# Antibody Fv variants against a DUF3515 domain-containing protein

The target was a DUF3515 domain-containing protein from Streptosporangiales.

Target sequence: MQVPVPSPDAATQRLCQGLRLPEKVHGQKRRDTSPDSPLTAAWGSPAIALRCGVPRPAVLRPTSELVTINGIDWFGQPADRPVTFTAVGRQAYVEVTVPPKYNPAGDVLIELGPSIKATIPAKPEGQI

Starting Fv, with heavy (H:) and light (L:) chains each numbered sequentially: VH: QVQLQESGPGLVKPSETLSLTCTVSGFSISLGLWHWVRQAPGKGLEWLGVIDGEGETIYNTPFTSRLTISVDTSKNQFSLKLSSVTAADTAVYYCARSHVSVFSHWGQGTLVTVSS VL: EIVLTQSPDFQSVTPKEKVTITCRASQSTFEVVHWYQQKPDQSPKLLIKHNSELLSGIPSRFSGSGSGTDFTLTINSLEAEDAATYYCQQKYRNLFTFGQGTKLEIK

Computed backbone of the complex, before any changes:
Amino acid sequence: MQVPVPSPDAATQRLCQGLRLPEKVHGQKRRDTSPDSPLTAAWGSPAIALRCGVPRPAVLRPTSELVTINGIDWFGQPADRPVTFTAVGRQAYVEVTVPPKYNPAGDVLIELGPSIKATIPAKPEGQI
Amino acid sequence: QVQLQESGPGLVKPSETLSLTCTVSGFSISLGLWHWVRQAPGKGLEWLGVIDGEGETIYNTPFTSRLTISVDTSKNQFSLKLSSVTAADTAVYYCARSHVSVFSHWGQGTLVTVSS
Amino acid sequence: EIVLTQSPDFQSVTPKEKVTITCRASQSTFEVVHWYQQKPDQSPKLLIKHNSELLSGIPSRFSGSGSGTDFTLTINSLEAEDAATYYCQQKYRNLFTFGQGTKLEIK
Repeated sequence: MQVPVPSPDAATQRLCQGLRLPEKVHGQKRRDTSPDSPLTAAWGSPAIALRCGVPRPAVLRPTSELVTINGIDWFGQPADRPVTFTAVGRQAYVEVTVPPKYNPAGDVLIELGPSIKATIPAKPEGQI
Repeated sequence: QVQLQESGPGLVKPSETLSLTCTVSGFSISLGLWHWVRQAPGKGLEWLGVIDGEGETIYNTPFTSRLTISVDTSKNQFSLKLSSVTAADTAVYYCARSHVSVFSHWGQGTLVTVSS
Repeated sequence: EIVLTQSPDFQSVTPKEKVTITCRASQSTFEVVHWYQQKPDQSPKLLIKHNSELLSGIPSRFSGSGSGTDFTLTINSLEAEDAATYYCQQKYRNLFTFGQGTKLEIK
């Protein structure tokens, strides 16, 4: 599975490398990514893809619509039919792409939230 | 410790503009989401709108034509103007801070009475 | 958009009883519900966030649960100081909505 590898700073890379991801997400088995990287993961076909250490989304504003699932705030893009969800308000941005086959995307995001919450510290309250 | 305090006139005449200021201390208003919420006597809480530190606003639908929320980062304040008030706008007005969806801090509230 | 309907509107209760307050959302979303307590002449106070997360300093007799459209606030063994009005609240598509409130009084 081709998944572009992010280029975070060293501190963000260390946080992301501590992330422990499940072997299955939404019943889909984990699969290899290309390039091979600890910053990426994929499950199933079509693939649910994860990228840890992506840049802050350029369009993200304090008033952006967010969905809170298992204590993780997710920013969906595009706004009208989101397929890419970025965990925000934490010290590293984690991007998850959820193909429409797996809708509602919340069923996927709920399974990934605990790993993110356990590994990637929150920003100070009020920051995203 | 984040603290919010409402200020402004407690009495407003019908058809005039209700104007309130919320002063924020212990936190920069540039960081966060700042709300106005009101409560008519004996009634429930009614959300009016929100502003961020850059001045972007979202208003509750019934108020879009009458409500203006603004922010002054140099004074660490945000404000409410509600035009063309009637007796139905008599309420305790609260300013509040949220993180994403949850109201974490509230002002004391100030009663505004709309009366001749 | 979203309407939050609480039940009951009012309840007169005896101390040490278990009290359950419900909050029903008009449609199912993945959004969480938050609960607030408001005593007479006071500002609302956050009790529970994200459906079930109890805030520091809130007595353990308070708990929250639910998902989808149905959410509950439970007070196990009511105390006299719990006489107050309770509100649920949700954000959906950047609009913030409160339930109509549930007033608890002590018999």

All structures and effects described here came from comparing predicted complexes, and none was measured.

## H:S104V

H:S104 in CDR-H3, which hydrogen-bonded to target E125, was replaced by valine. The swap was predicted to destabilize the complex relative to the starting Fv, which remained the parent sequence. The mutant could not be placed reliably on the target, but valine has no hydroxyl and presumably forfeited that bond.

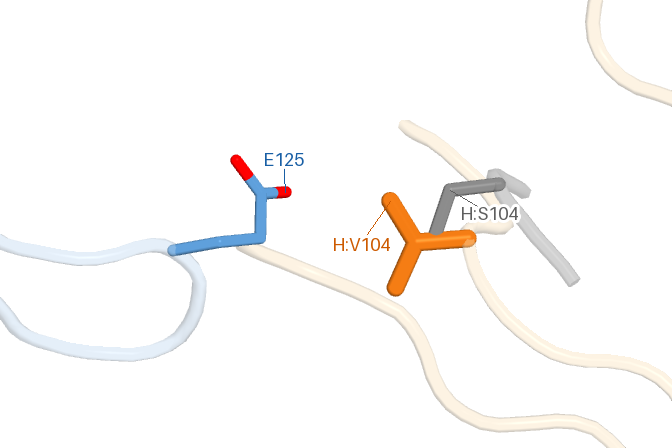
H:S104V beside target E125, with the old side chain in gray, the new one in orange and the target in blue. In every panel, a dashed line is a polar contact in that particular model; a bond that most other predictions lack is treated as absent in the text.

## H:L33V

Valine replaced H:L33, a CDR-H1 residue that rested against target P62 and T63. A large reduction in affinity was expected, and leucine was kept. No dependable binding geometry emerged. The shorter, β-branched side chain may have been unable to reproduce leucine's fit against this loop.

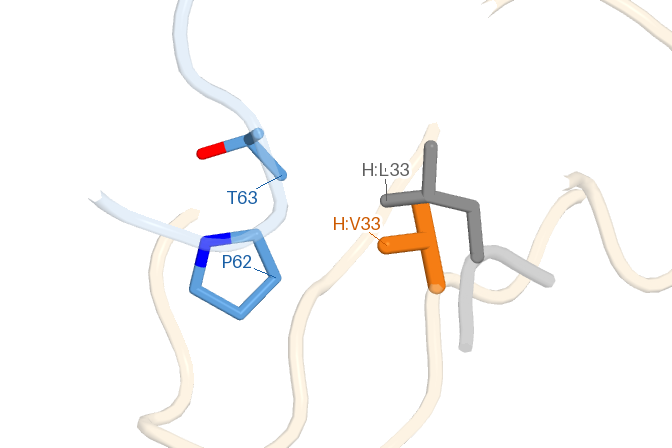
H:L33V with target P62 and T63.

## L:E31Y

In CDR-L1, L:E31 lay against target V67 and was changed to tyrosine. This swap was expected to reduce affinity and was dropped. The modelled complex was too uncertain to show why, although a bulky ring may have been hard to accommodate beside the target strand.

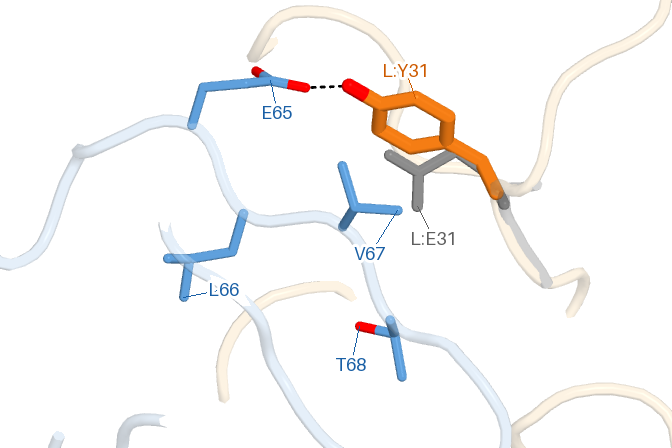
L:E31Y alongside target residues E65 to T68.

## H:H99N

H:H99 in CDR-H3 contacted target E125 and G126 and hydrogen-bonded to the G126 backbone. Asparagine in its place was predicted to destabilize the complex, so histidine stayed. The mutant's contacts could not be assigned with confidence. An amide can also form hydrogen bonds, which suggested that the shape or reach of the imidazole mattered.

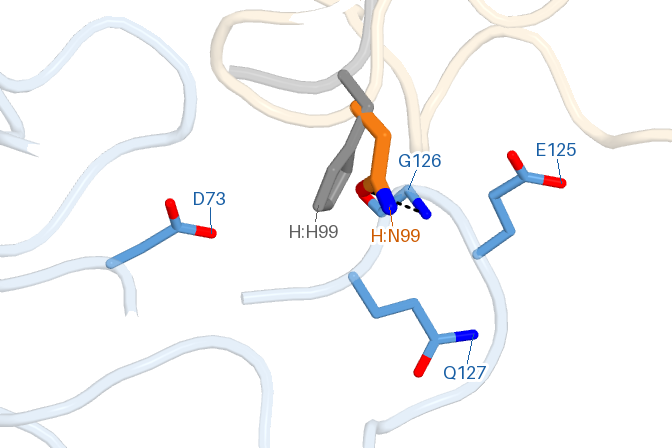
H:H99N among target D73, E125, G126 and Q127.

## H:L33Y

H:L33, the neighbor of target P62 and T63, was next exchanged for tyrosine. The swap was predicted to destabilize the complex severely and was not retained. The Fv's placement was unreliable, but a larger aromatic side chain appeared to be no substitute for leucine's shape.

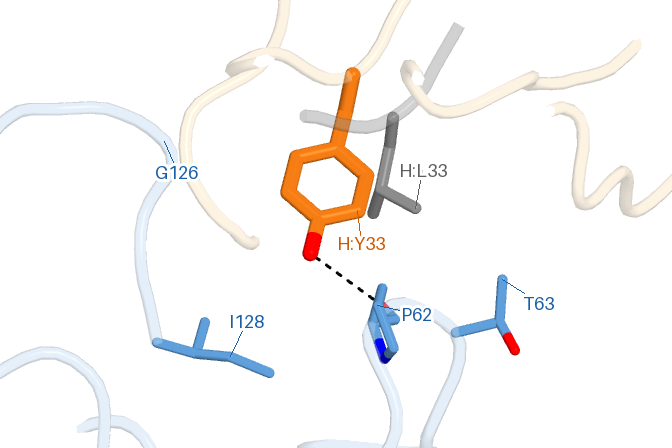
H:L33Y with target P62, T63, G126 and I128.

## H:L33N

Another mutant put asparagine at H:L33, where leucine met target P62 and T63. It was expected to reduce affinity sharply, leaving the parent sequence unchanged. Again there was no trustworthy model. Asparagine is close to leucine in size but polar, so the valine, tyrosine and asparagine results together suggested a need for both hydrophobicity and a particular shape.

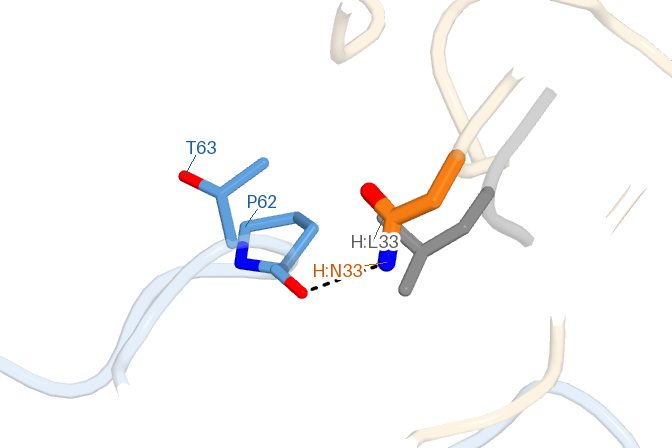
H:L33N next to target P62 and T63.

## L:R93Y

Tyrosine replaced L:R93 in CDR-L3, which leaned on target E65 and hydrogen-bonded to it through its own backbone. Strong destabilization of the complex was predicted, and arginine was retained. The new contacts were indeterminate. Since tyrosine could in principle keep a backbone bond, the loss of a flexible, positive side chain near the glutamate was a plausible cause.

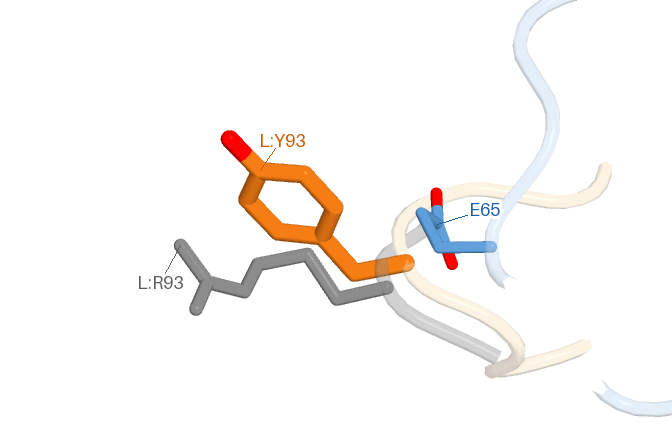
L:R93Y with target E65.

## H:S98G

H:S98 in CDR-H3 had no persistent contact with the target and was changed to glycine. The swap was expected to enhance affinity greatly, and this mutant became the parent sequence.

Glycine made no lasting contact either, but other residues gained some. H:R97, already bonded to the backbone of target E125, now also pressed against that residue and formed a salt bridge with it. H:G32 acquired a main-chain hydrogen bond to the backbone of target G126. Removing the side chain may have given CDR-H3 the room or backbone freedom to seat its surroundings against this target loop.

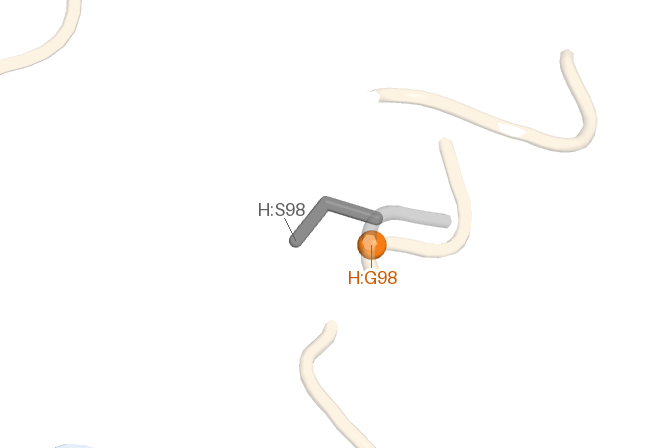
H:S98G, with no target residue near enough to be drawn.

## H:S104V on the H:S98G background

The valine swap at H:S104 was repeated in the new parent sequence, where serine still hydrogen-bonded to target E125. Once more it was predicted to destabilize the complex and was set aside. Valine only grazed E125. The bonds from H:R97 and H:G32 to the target backbone at E125 and G126 disappeared, as did the salt bridge from H:E56 to target R61. The hydroxyl therefore probably helped position E125 within a wider network.

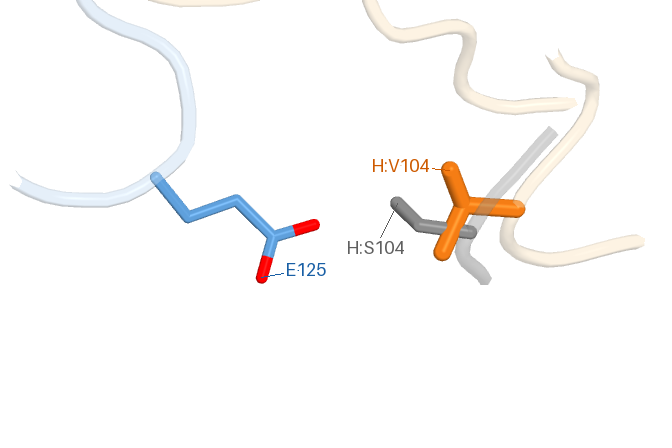
H:S104V in the H:S98G background, beside target E125.

## H:H99Y

Tyrosine was introduced at H:H99, whose histidine sat against target E125 and G126 and bonded to the latter's backbone. A steep reduction in affinity was expected, and the swap was discarded. No credible arrangement of the complex was obtained. Together with the asparagine result, this suggested that histidine's compact polar ring fitted better than either a smaller amide or a larger phenol.

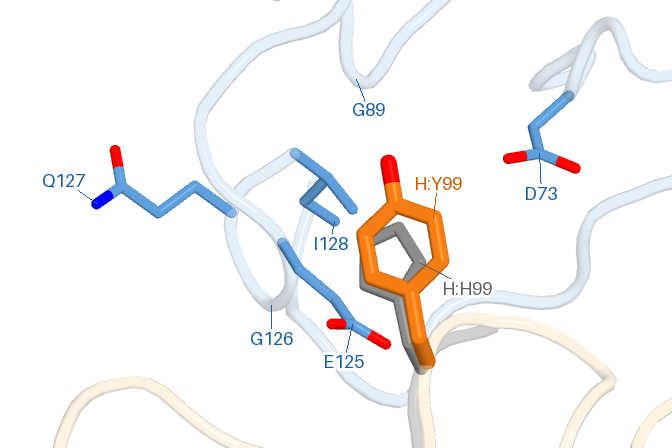
H:H99Y with target D73, G89 and E125 to I128.

## L:V32S

L:V32 in CDR-L1, which touched target T68, was replaced by serine. This swap was predicted to stabilize the complex and joined H:S98G in the parent sequence.

L:S32 formed a backbone-to-backbone hydrogen bond with target T68, along with further bonds to the main chain of T68 and N70. Elsewhere, L:R93 gained a salt bridge to target E65. A small hydroxyl-bearing residue probably suited the exposed backbone of this strand and the adjoining loop, whose polar groups a valine side chain cannot satisfy.

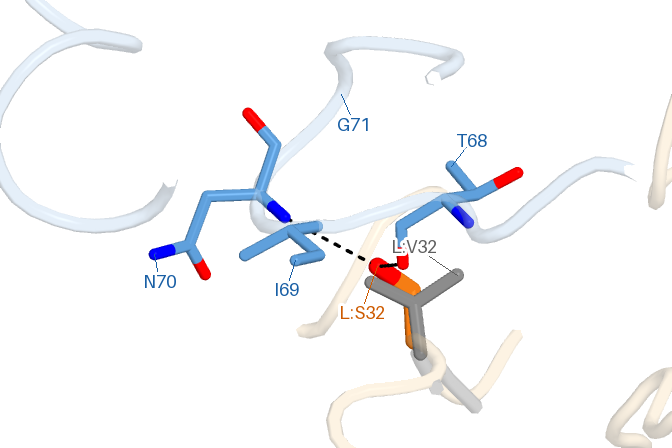
L:V32S alongside target T68, I69, N70 and G71.

## L:F30W

L:F30 in CDR-L1 nestled against target I69, P104, G106 and D107 and was exchanged for tryptophan. The swap was expected to reduce affinity substantially, so phenylalanine remained.

Tryptophan kept these contacts except that with D107, while L:S32 lost its hydrogen bonds to target T68. Around target R61, H:E56 lost its salt bridge, H:D52 gained one and H:E54 added side-chain packing. The larger indole may have shifted the Fv enough to break its pairing with the target strand.

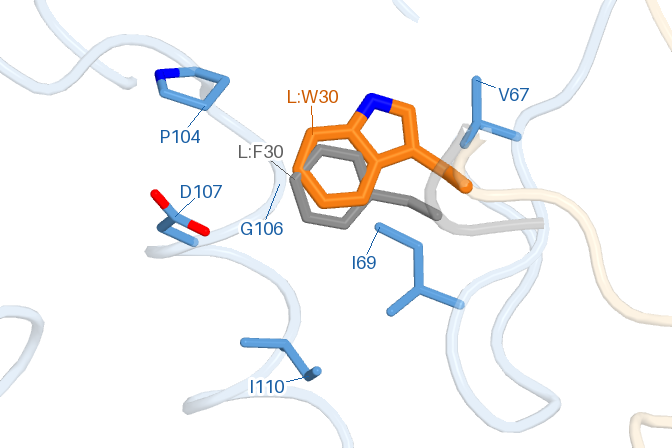
L:F30W among target V67, I69, P104, G106, D107 and I110.

## H:E56T

Threonine replaced H:E56, a CDR-H2 residue that formed a salt bridge with target R61. Predicted affinity was essentially unchanged, and the parent sequence was kept. Threonine hydrogen-bonded to R61 and lay against target T63, which may have compensated for the missing charge pair.

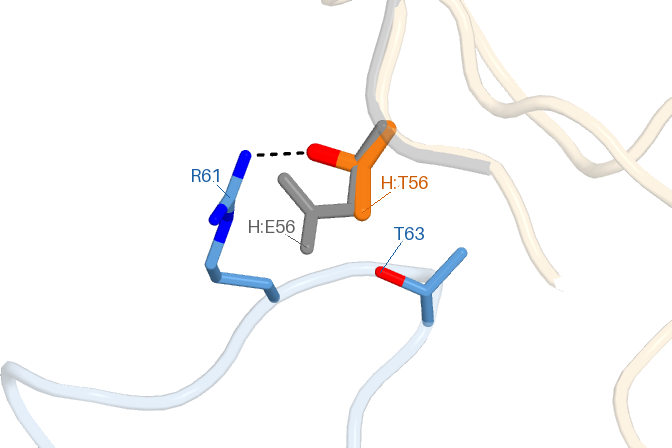
H:E56T with target R61 and T63.

## H:D52S

H:D52 in CDR-H2 was changed to serine. In the parent sequence it contacted target P62 and T63, without the salt bridge to target R61 seen in the starting Fv. The swap was expected to enhance affinity and was carried forward.

Serine retained the P62 contact, and H:E54 now reached that proline too. These small differences did not fully explain the result. Possibly an aspartate without a steady charge partner was costly to hold near the acidic H:E54 and H:E56.

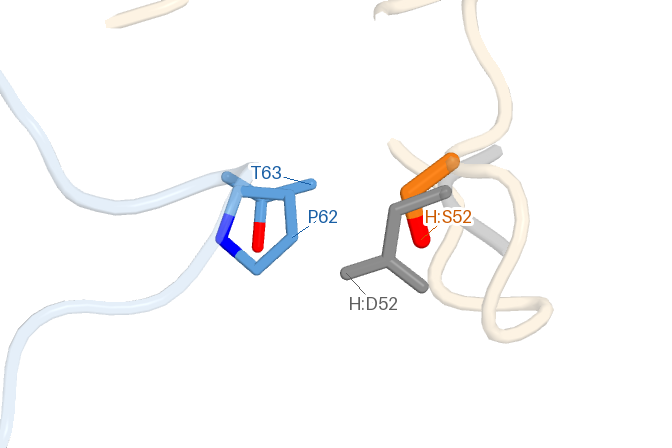
H:D52S beside target P62 and T63.

## H:E54D

H:E54 in CDR-H2, which paired with target R61 and rested on P62, was shortened to aspartate. The complex was predicted to be about as stable as before, and glutamate was retained. Aspartate preserved the salt bridge but no longer touched P62, suggesting that this packing contributed little.

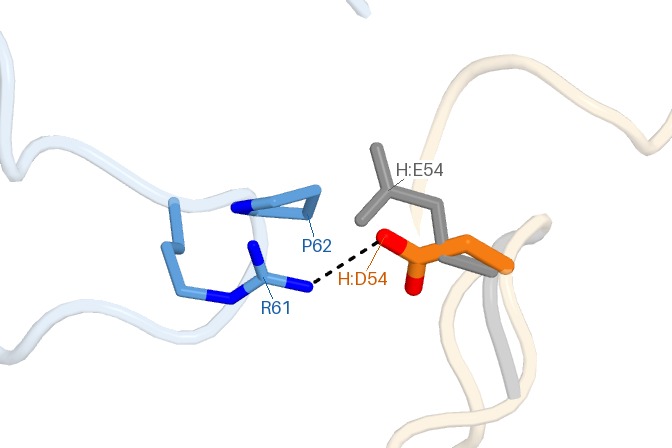
H:E54D with target R61 and P62.

## The combined H:D52S, H:S98G and L:V32S design

The best design carried H:S98G, L:V32S and H:D52S. Together they were expected to enhance affinity greatly over the starting Fv, and the interface was modelled with confidence.

Final sequence: VH: QVQLQESGPGLVKPSETLSLTCTVSGFSISLGLWHWVRQAPGKGLEWLGVISGEGETIYNTPFTSRLTISVDTSKNQFSLKLSSVTAADTAVYYCARGHVSVFSHWGQGTLVTVSS VL: EIVLTQSPDFQSVTPKEKVTITCRASQSTFESVHWYQQKPDQSPKLLIKHNSELLSGIPSRFSGSGSGTDFTLTINSLEAEDAATYYCQQKYRNLFTFGQGTKLEIK

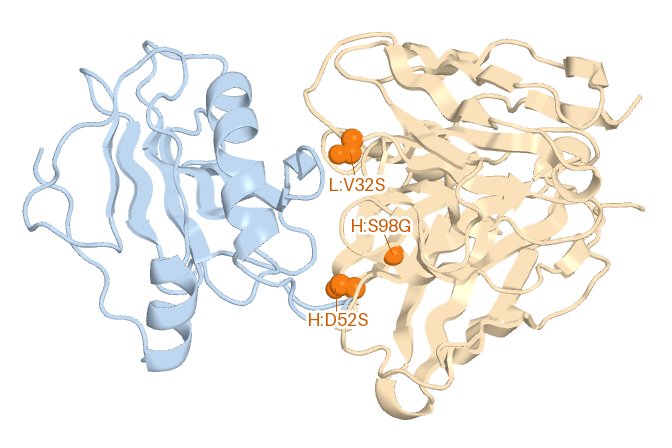
The whole final complex, with the target in pale blue, the Fv in pale orange and side chains differing from the start as orange spheres.

## What the predictions favored

At target E125 and G126, the predictions favored histidine at H:99, a serine hydroxyl at H:104 and glycine at H:98. The glycine apparently acted indirectly, supporting the contacts made by H:R97 and H:G32.

Along target E65 to N70, they favored arginine at L:93 opposite the glutamate, glutamate over tyrosine at L:31, and a small hydrogen-bonding residue at L:32 to engage the backbone. Phenylalanine at L:30 covered the adjacent target patch around I69 and P104. Other contacts, including H:V100 and L:K91 with target L66, L:N94 with target T63 and L:E53 with target K117, were present but never tested by a swap.

At target R61 to T63, the preferred residues were leucine at H:33 and a small, neutral serine at H:52. H:54 and H:56 were more permissive, each accepting a replacement that kept a polar link to R61.

The changes to avoid, by these predictions, were bulkier aromatics at H:33, H:99, L:30, L:31 and L:93, shorter side chains at H:33 and H:99, and valine in place of the serine at H:104.